Recognition of an Inovirus Gp2 family protein by an antibody Fv

The target is an Inovirus Gp2 family protein from Victivallales: MSKLAITRDSNYRDYPLLDYNGPGKGFYTAILDRLIDRLEYQLSVHGKVLMIRLVAKYPDEVDAEKSNQCFQYFMEEYRRKLMMHGFSPQYVWVREQHTSKNPHYHFVLFLDANRIQYFNRMKEAKWLWVKAICKFNPGAQAMISPHLIHKDQSVYHSQQINHGLIVTRNNRALQEEAIRFGSYIAKINTKEATPFNCNCFHASQLPETERG

The starting binder is an antibody Fv: VH: DVQLQESGPSLVKPSQTLSLTCSVTGDVKKQHKLSWIRKFPGNRLEYMGYVNKSGKPNYNPSLKSRISITRDTSKNQYYLDLNSVTTEDTATYYCANGGLVYWGQGTLVTVSA VL: DIVLTQSPATLSVTPGNSVSLSCRASQSDGFLLHWYQQKSHESPRLLIKAEKFRASGIPSRFSGSGSGTDFTLSINSVETEDFGMYFCQQQLVNRLTFGGGTKLEIK

Backbone model:
Amino acid sequence: MSKLAITRDSNYRDYPLLDYNGPGKGFYTAILDRLIDRLEYQLSVHGKVLMIRLVAKYPDEVDAEKSNQCFQYFMEEYRRKLMMHGFSPQYVWVREQHTSKNPHYHFVLFLDANRIQYFNRMKEAKWLWVKAICKFNPGAQAMISPHLIHKDQSVYHSQQINHGLIVTRNNRALQEEAIRFGSYIAKINTKEATPFNCNCFHASQLPETERG
Amino acid sequence: DVQLQESGPSLVKPSQTLSLTCSVTGDVKKQHKLSWIRKFPGNRLEYMGYVNKSGKPNYNPSLKSRISITRDTSKNQYYLDLNSVTTEDTATYYCANGGLVYWGQGTLVTVSA
Amino acid sequence: DIVLTQSPATLSVTPGNSVSLSCRASQSDGFLLHWYQQKSHESPRLLIKAEKFRASGIPSRFSGSGSGTDFTLSINSVETEDFGMYFCQQQLVNRLTFGGGTKLEIK
């Protein structure tokens, strides 16, 4: 069992959670907290936030990945690219593994929607992910598909979240939809396969965090 | 790691089919694509194509009408067939994994009357 | 197709000196660039992947740099085992091409 606290409630910190019926299901509260804190921070600073959920997978040529090094490298490179565009990125990512030999990474971006209203940065993500795989996986350099990273197509509300969900400070219903949509990555299932001494999630550092 | 070894005839007559075999040993489960590359006299390299784990090929367009790359999963063998060869197909032929990290030793095929 | 132009065709160097080999692509962006070494009677050996990352087991005297259309392989303090052919290779999703090569030879 993970050492992380869980909730099985339909609501957390006054946000509704994804309803995915079934006994024994739940959410890691540490991941929910990171999602909520980053959404609230971005709304406090920018007033409008673009939220998008993405997934990164490995090609078949990659041996069983036991660390997060490759994805962490990718995420830092992508964060820097998004910062250079002025999008003020915040993120939360999780490691998941079902029956496949390699993990999947699901991640949520919270971007400044005053600067970007239609998520059109997939080409950069695709090539940065391929380069990260090339850096860490010696058998995978040729013929790696740039389509191993893509938008995570979960649709509860409009079927049309392909370009991101715009969330504003003054619209609580959209804030609730964002957390309901984002809570998918906080589900407890499939995270138990994380290797020993390897984190199953991580989040960007908030800029106004007390420096202690 | 994987090991690759090319085999086949060293001499082929014009208009015939050049047929080569690549045998793969070692950690074969970790390699899903097999590529063929050739080096002409004068040191020019040409990527010919690959076949993936499911048997689907991808070919260099310049060779598409003449080339076939196939596999036999039970034998861990991969095959190159190049039809209607000319003297311009004289080259050293290599197989390599999909990442082009592990290469065979190469086999010289001469096309001559 | 991306055409890769390598220069010079031949580069003579005294062991211990440093050299730079050039690879120029006919278009920018949308591909990865790799570097290979091939010595006489040997198979090609991957040196640098994705412009700048050394492959496993490659000595630190080899480094790669560049972006856009201009790429460089650098060899600091050439050793006698470094003489041979050097090729750049571009990777698109379904198409790979090689440059014409640079021969590195003893001066």
């Amino acid at each position: 069992m993970s050492k992380l606290a869980i909730t099985r409630d339909s609501n957390y910190r006054d946000y509704p959670l994804l309803d995915y019926n079934g006994p024994g299901k739940g959410f890691y509260t540490a991941i929910l907290d990171r999602l909520i804190d980053r959404l609230e921070y971005q709304l406090s600073v920018h007033g409008k936030v673009l939220m998008i959920r993405l997934v990164a997978k490995y090609p078949d040529e990659v041996d069983a990945e036991k660390s997060n090094q490759c994805f962490q490298y990718f995420m830092e490179e992508y964060r820097r690219k998004l910062m250079m565009h002025g999008f003020s990125p915040q993120y939360v990512w999780v490691r998941e593994q079902h029956t496949s030999k390699n993990p999947h990474y699901h991640f949520v971006l919270f971007l400044d929607a005053n600067r970007i209203q239609y998520f059109n940065r997939m080409k950069e993500a695709k090539w940065l992910w391929v380069k990260a795989i090339c850096k860490f996986n010696p058998g995978a350099q040729a013929m790696i598909s740039p389509h191993l990273i893509h938008k995570d197509q979960s649709v509860y509300h409009s079927q049309q979240i392909n370009h991101g969900l715009i969330v504003t400070r003054n619209n609580r219903a959209l804030q609730e939809e964002a957390i309901r949509f984002g809570s998918y990555i906080a589900k407890i299932n499939t995270k138990e396969a994380t290797p020993f001494n390897c984190n199953c999630f991580h989040a960007s550092q908030l800029p106004e965090t007390e420096r202690g | 790691d994987v090991q690759l070894q090319e085999s086949g005839p060293s001499l082929v007559k014009p208009s015939q089919t050049l047929s080569l075999t690549c045998s793969v040993t070692g950690d074969v489960k970790k390699q899903h694509k097999l590529s063929w590359i050739r080096k002409f006299p004068g040191n020019r390299l040409e990527y010919m194509g690959y076949v993936n784990k499911s048997g689907k090929p991808n070919y260099n367009p310049s060779l598409k009408s003449r080339i076939s790359i196939t596999r036999d999963t039970s034998k861990n063998q991969y095959y190159l067939d190049l039809n209607s060869v000319t003297t311009e197909d004289t080259a050293t032929y290599y197989c390599a994994n999909g990442g082009l990290v592990y290469w065979g030793q190469g086999t010289l095929v001469t096309v001559s009357a | 197709d991306i055409v890769l132009t390598q220069s010079p065709a031949t580069l003579s160097v005294t062991p211990g000196n440093s050299v730079s080999l050039s690879c120029r692509a006919s278009q920018s962006d949308g591909f990865l660039l790799h570097w290979y070494q091939q010595k006489s009677h040997e198979s090609p050996r991957l040196l640098i992947k994705a412009e700048k990352f050394r492959a496993s087991g490659i000595p630190s005297r080899f480094s790669g740099s560049g972006s856009g259309t201009d790429f460089t392989l650098s060899i600091n303090s050439v050793e006698t085992e470094d003489f041979g052919m050097y090729f750049c290779q571009q990777q698109l999703v379904n198409r790979l091409t090689f440059g014409g090569g640079t021969k590195l030879e003893i001066k």

The site on the target combines a helical face (K123, W127, V130, K131, C134 and K135), the following loop from N137 to H147, and an acidic loop bearing D60 and E61. Binder residues are marked VH or VL and numbered sequentially along each chain, rather than by an antibody convention. All structures and outcomes here are computed, not measured in a laboratory. Each round is compared with the reference, the best design so far.

The first round makes VL E51Q/F53S/V93D. In the starting design, VL E51 forms a salt bridge with target K131, VL F53 lies against K135, and VL V93 rests on P146. The combination is predicted to weaken binding greatly. No reliable pose emerges, so the new contacts are unknown. Losing a charge pair and two nonpolar contacts could explain the result, but their shares cannot be separated here.

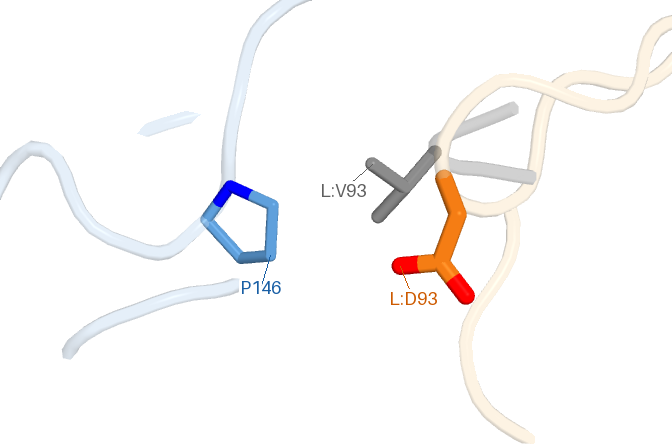
VL V93D by target P146, overlaid on the reference pose, with the old side chain gray, the new one orange and the target blue. Dashes in these pictures mark polar contacts in a single prediction; the text counts only contacts that most of the models share.

Next comes VH Y50D/G99L. VH Y50 packs against target M143, while VH G99, in CDR-H3, grazes G139, Q141 and A142. Our model suggests that the pair hinders recognition of the target, and it cannot place the variant with confidence. Aspartate is a poor partner for methionine, and leucine may crowd a loop that glycine lets approach closely.

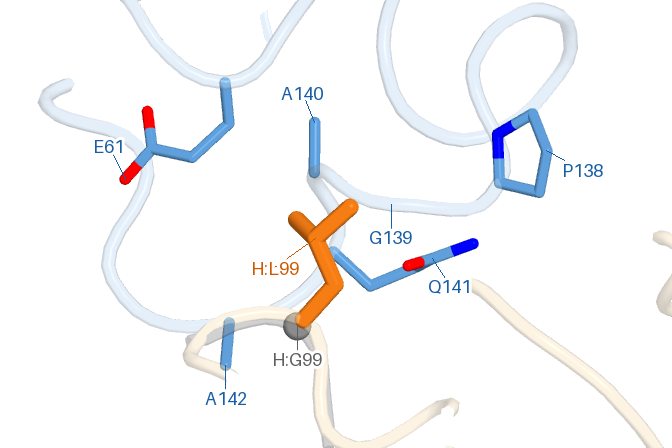
VH G99L overlaid on the reference pose, with target E61 and P138 to A142.

VH G99D with VL L96V changes the same glycine and a leucine that contacts target M143. Set against the reference, this variant has far inferior predicted binding, and its pose is uncertain. Aspartate may bring both bulk and an unpaired charge to the target loop, although the shortening of VL L96 could also contribute.

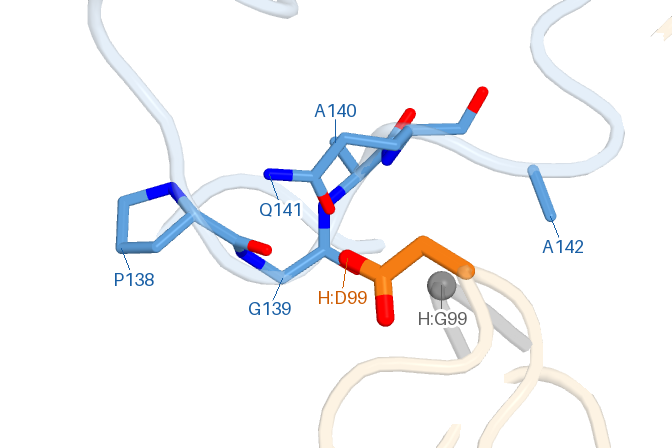
VH G99D overlaid on the reference pose, with target P138 to A142.

VL F53S on its own removes the CDR-L2 ring that lies against target K135. The resulting complex is expected to be much looser than with the reference, and no dependable pose is found. A lysine has a long hydrocarbon stem beneath its charge, which phenylalanine can cover and serine probably cannot. This change alone could account for the first round's result.

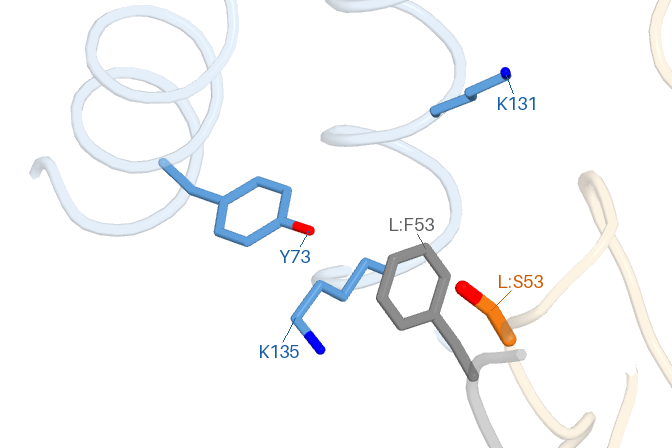
VL F53S with target Y73, K131 and K135.

VL F31R replaces a CDR-L1 residue that has no consistent contact with the target. Predicted binding after the change is improved, and the variant becomes the reference. The arginine makes no lasting contact in this structure either. Elsewhere, VL H34 gains a hydrogen bond to the backbone of target Q141, and VL Q91 packs on M143 and bonds to its backbone. The benefit therefore seems indirect, perhaps a small reseating of the binder.

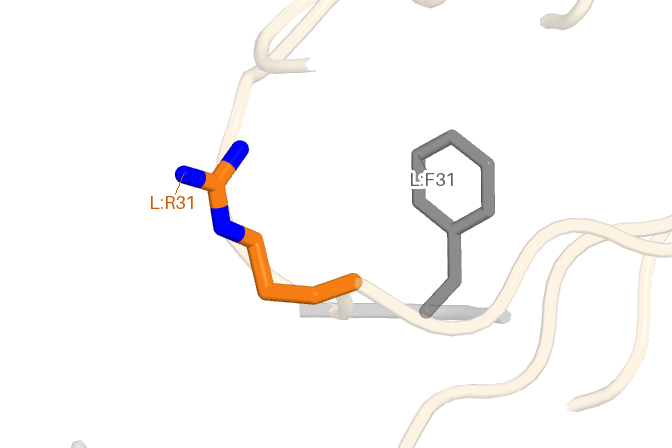
VL F31R, with no target residue near enough to be drawn.

The following round makes VL L32E/K52L/Q89K. VL L32 sits against target W127, V130 and K131, whereas VL K52 only brushes Y73 and VL Q89 only brushes A142. The computed outcome is a large loss of binding, with no trustworthy pose. Putting glutamate on a largely nonpolar patch is a plausible cause, as is introducing lysine near the interface between VH and VL, but neither is tested alone.

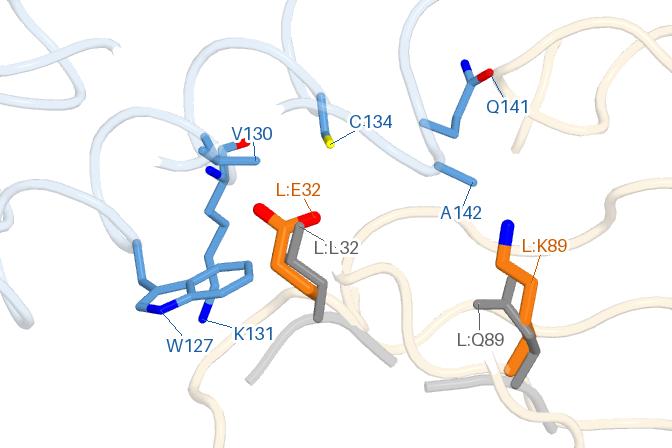
VL L32E/Q89K overlaid on the reference pose, with target W127, V130, K131, C134, Q141 and A142.

VH H32Y is then combined with VL K52E/L92Y. The histidine packs on target D60 and E61, the lysine lightly touches Y73, and the leucine lightly touches W127. Together the changes are predicted to improve binding, and all are carried forward. VH Y32 keeps the histidine's partners, VL Y92 has no regular contact, and VL Q91 now reaches W127. VL E52 packs against target K131 and forms a salt bridge with it. Reversing a charge beside this lysine-rich helix is an attractive explanation, though the credit belongs to the set.

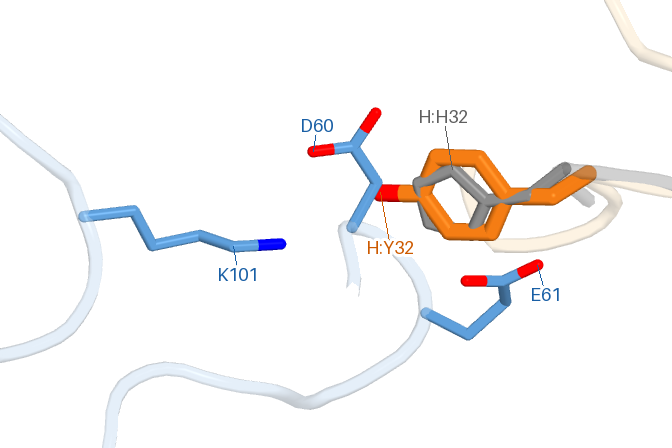
VH H32Y with target D60, E61 and K101.

VL V93D now returns by itself, at a point when the valine only skims target W127. Our model suggests that it has little effect on recognition, and the reference stays. The aspartate makes a glancing contact with H147. This position probably lies at the rim, where a charge can remain in water.

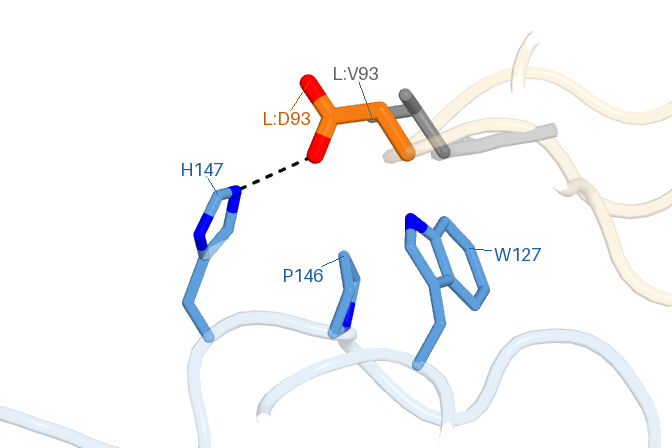
VL V93D with target W127, P146 and H147.

The next variant carries VH Y50Q and VL R31M/L32F. VH Y50 contacts target M143, and VL L32 covers W127, V130 and K131. VL R31 by now leans on W127, close to the like charge of K123. Compared with the reference, the variant's predicted binding is far inferior, and no pose can be assigned reliably. Phenylalanine may be too bulky for the leucine's place, suggesting that shape matters as well as hydrophobicity. Losing the tyrosine or arginine contact could equally be responsible.

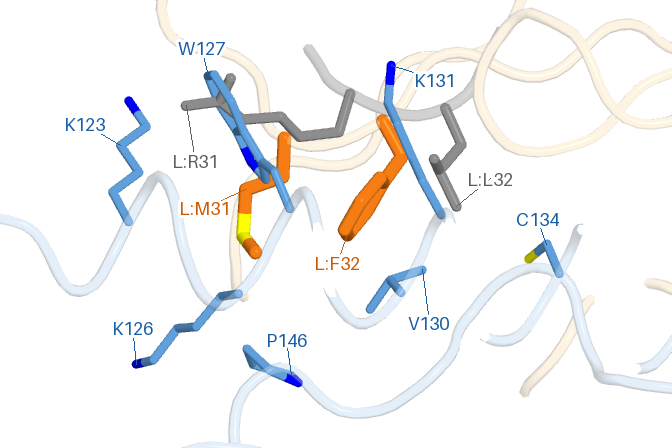
VL R31M/L32F with target K123, K126, W127, V130, K131, C134 and P146.

VL G30P stiffens CDR-L1 at a glycine with no stable target contact. The modelled complex is likely about as tight as with the reference, and the change is not kept. Proline does pack against target K123 and W127, so an added contact need not bring a predicted gain. Its restricted backbone may offset the extra packing.

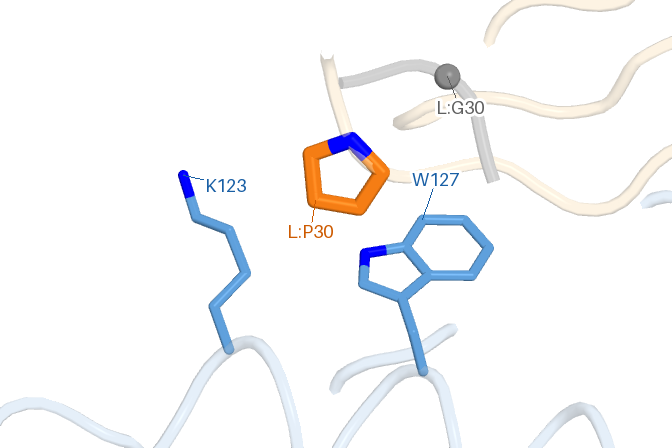
VL G30P with target K123 and W127, the earlier binder overlaid on the new pose.

VL A50G removes a single methyl group that rests on target K131. Binding after this change is predicted to be sharply reduced, and the pose becomes uncertain. The methyl may fill a small space against the helix. Glycine could also loosen CDR-L2, which presents the neighboring glutamates and phenylalanine.

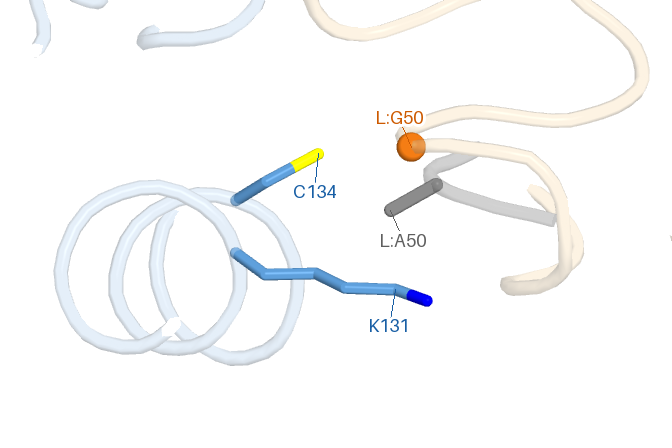
VL A50G with target K131 and C134.

VL R31N/E52R/F53Y alters three contacts with the helix: the arginine on target W127, the glutamate paired with K131, and the phenylalanine across K131 and K135. The predicted outcome is a severe loss of binding, without a credible pose. Arginine at VL 52 would replace attraction to K131 with repulsion. The shorter asparagine and the tyrosine's added hydroxyl may also matter, and their effects are not separated.

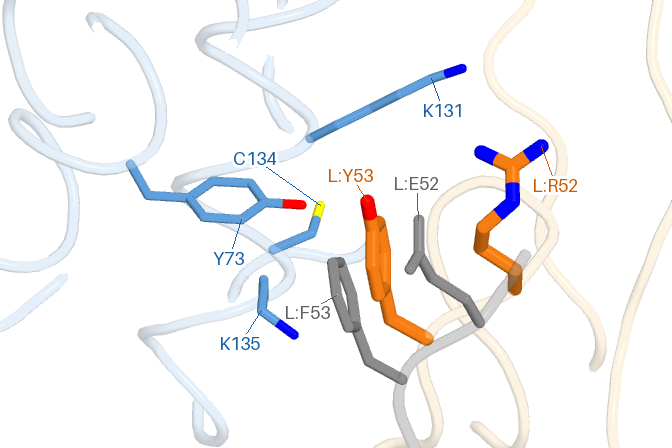
VL E52R/F53Y with target Y73, K131, C134 and K135.

VH Q31L is paired with VL L96A. The glutamine has no persistent target contact, and the leucine packs on M143. The pair is predicted to improve binding and enters the reference. VH L31 stays clear of the target, while VL A96 still touches M143. VH L100 gains contact with that methionine, and VL H34 and L46 pack on A142. Meanwhile, VH K30 loses its salt bridge to D63, VH K33 its hydrogen bond to the M143 backbone, and VH Y50 its packing on M143.

The smaller side chain may let the target loop settle differently between the chains, though neither change is isolated. Since alanine is accommodated here, the earlier VL L96V looks less suspect than the VH G99D that accompanied it.

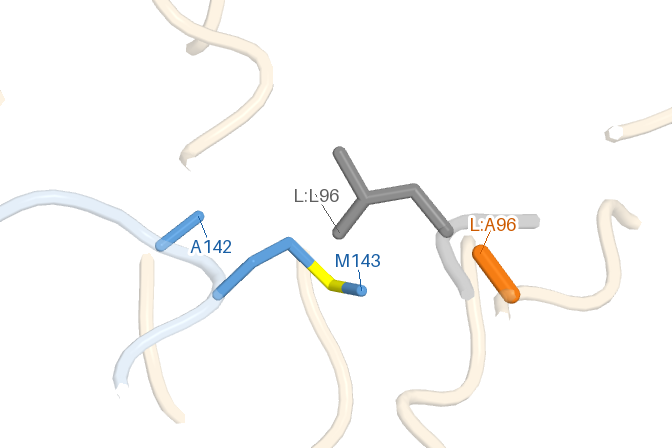
VL L96A with target A142 and M143.

Another round makes VL F53K/Q91W. The phenylalanine now spans target K131, C134 and K135, and the glutamine packs on W127 and M143 while hydrogen bonding to the I144 backbone. Our model suggests that these changes strongly hinder recognition, leaving no convincing pose. Lysine would face two like charges, and tryptophan may be too large to preserve the glutamine's fit and hydrogen bond.

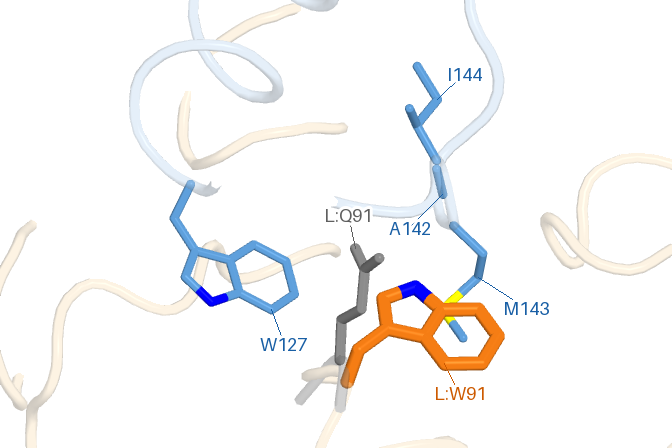
VL Q91W overlaid on the reference pose, with target W127, A142, M143 and I144.

The best design overall carries VH Q31L/H32Y and VL F31R/K52E/L92Y/L96A. Its interface is modelled with confidence, and its predicted binding is far better than that of the start.

Its sequence is: VH: DVQLQESGPSLVKPSQTLSLTCSVTGDVKKLYKLSWIRKFPGNRLEYMGYVNKSGKPNYNPSLKSRISITRDTSKNQYYLDLNSVTTEDTATYYCANGGLVYWGQGTLVTVSA VL: DIVLTQSPATLSVTPGNSVSLSCRASQSDGRLLHWYQQKSHESPRLLIKAEEFRASGIPSRFSGSGSGTDFTLSINSVETEDFGMYFCQQQYVNRATFGGGTKLEIK

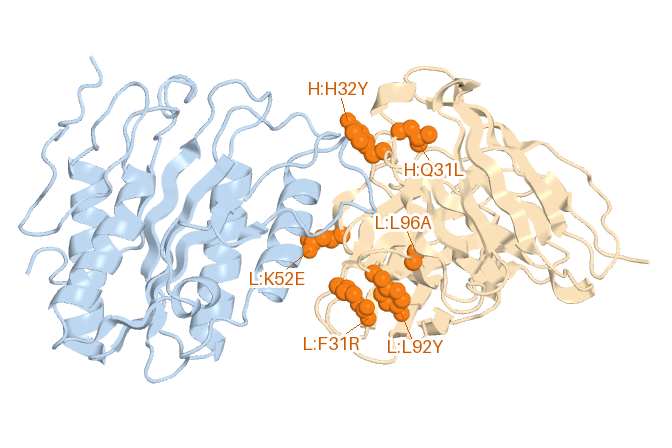
The final complex, with the target pale blue, the binder pale orange and side chains that differ from the start shown as orange spheres.

Against the target helix, the predictions favor close nonpolar packing flanked by negative charge. VL L32 covers W127, V130 and K131, with VL R31 also on W127. VL A50 and F53 lie against K131 and C134, the ring extending to K135, while VL E51 and E52 pair with K131. The clearest evidence supports keeping the methyl at VL 50 and the ring at VL 53, since removing either alone is very costly in the model.

Along the target loop, the predictions favor room for M143 and partners for the exposed backbone. VL A96, VL Q91 and VH L100 surround the methionine, while VL H34, K49, S56 and Q91 and the backbone of VH G99 supply hydrogen bonds. VH Y32 rests on D60 and E61, and VL 30 and 93 appear tolerant of change. On the weaker evidence of combined changes, it is best to avoid positive charge at VL 52 and 53, charge or extra bulk at VL 32 and VH 99, and a large ring at VL 91.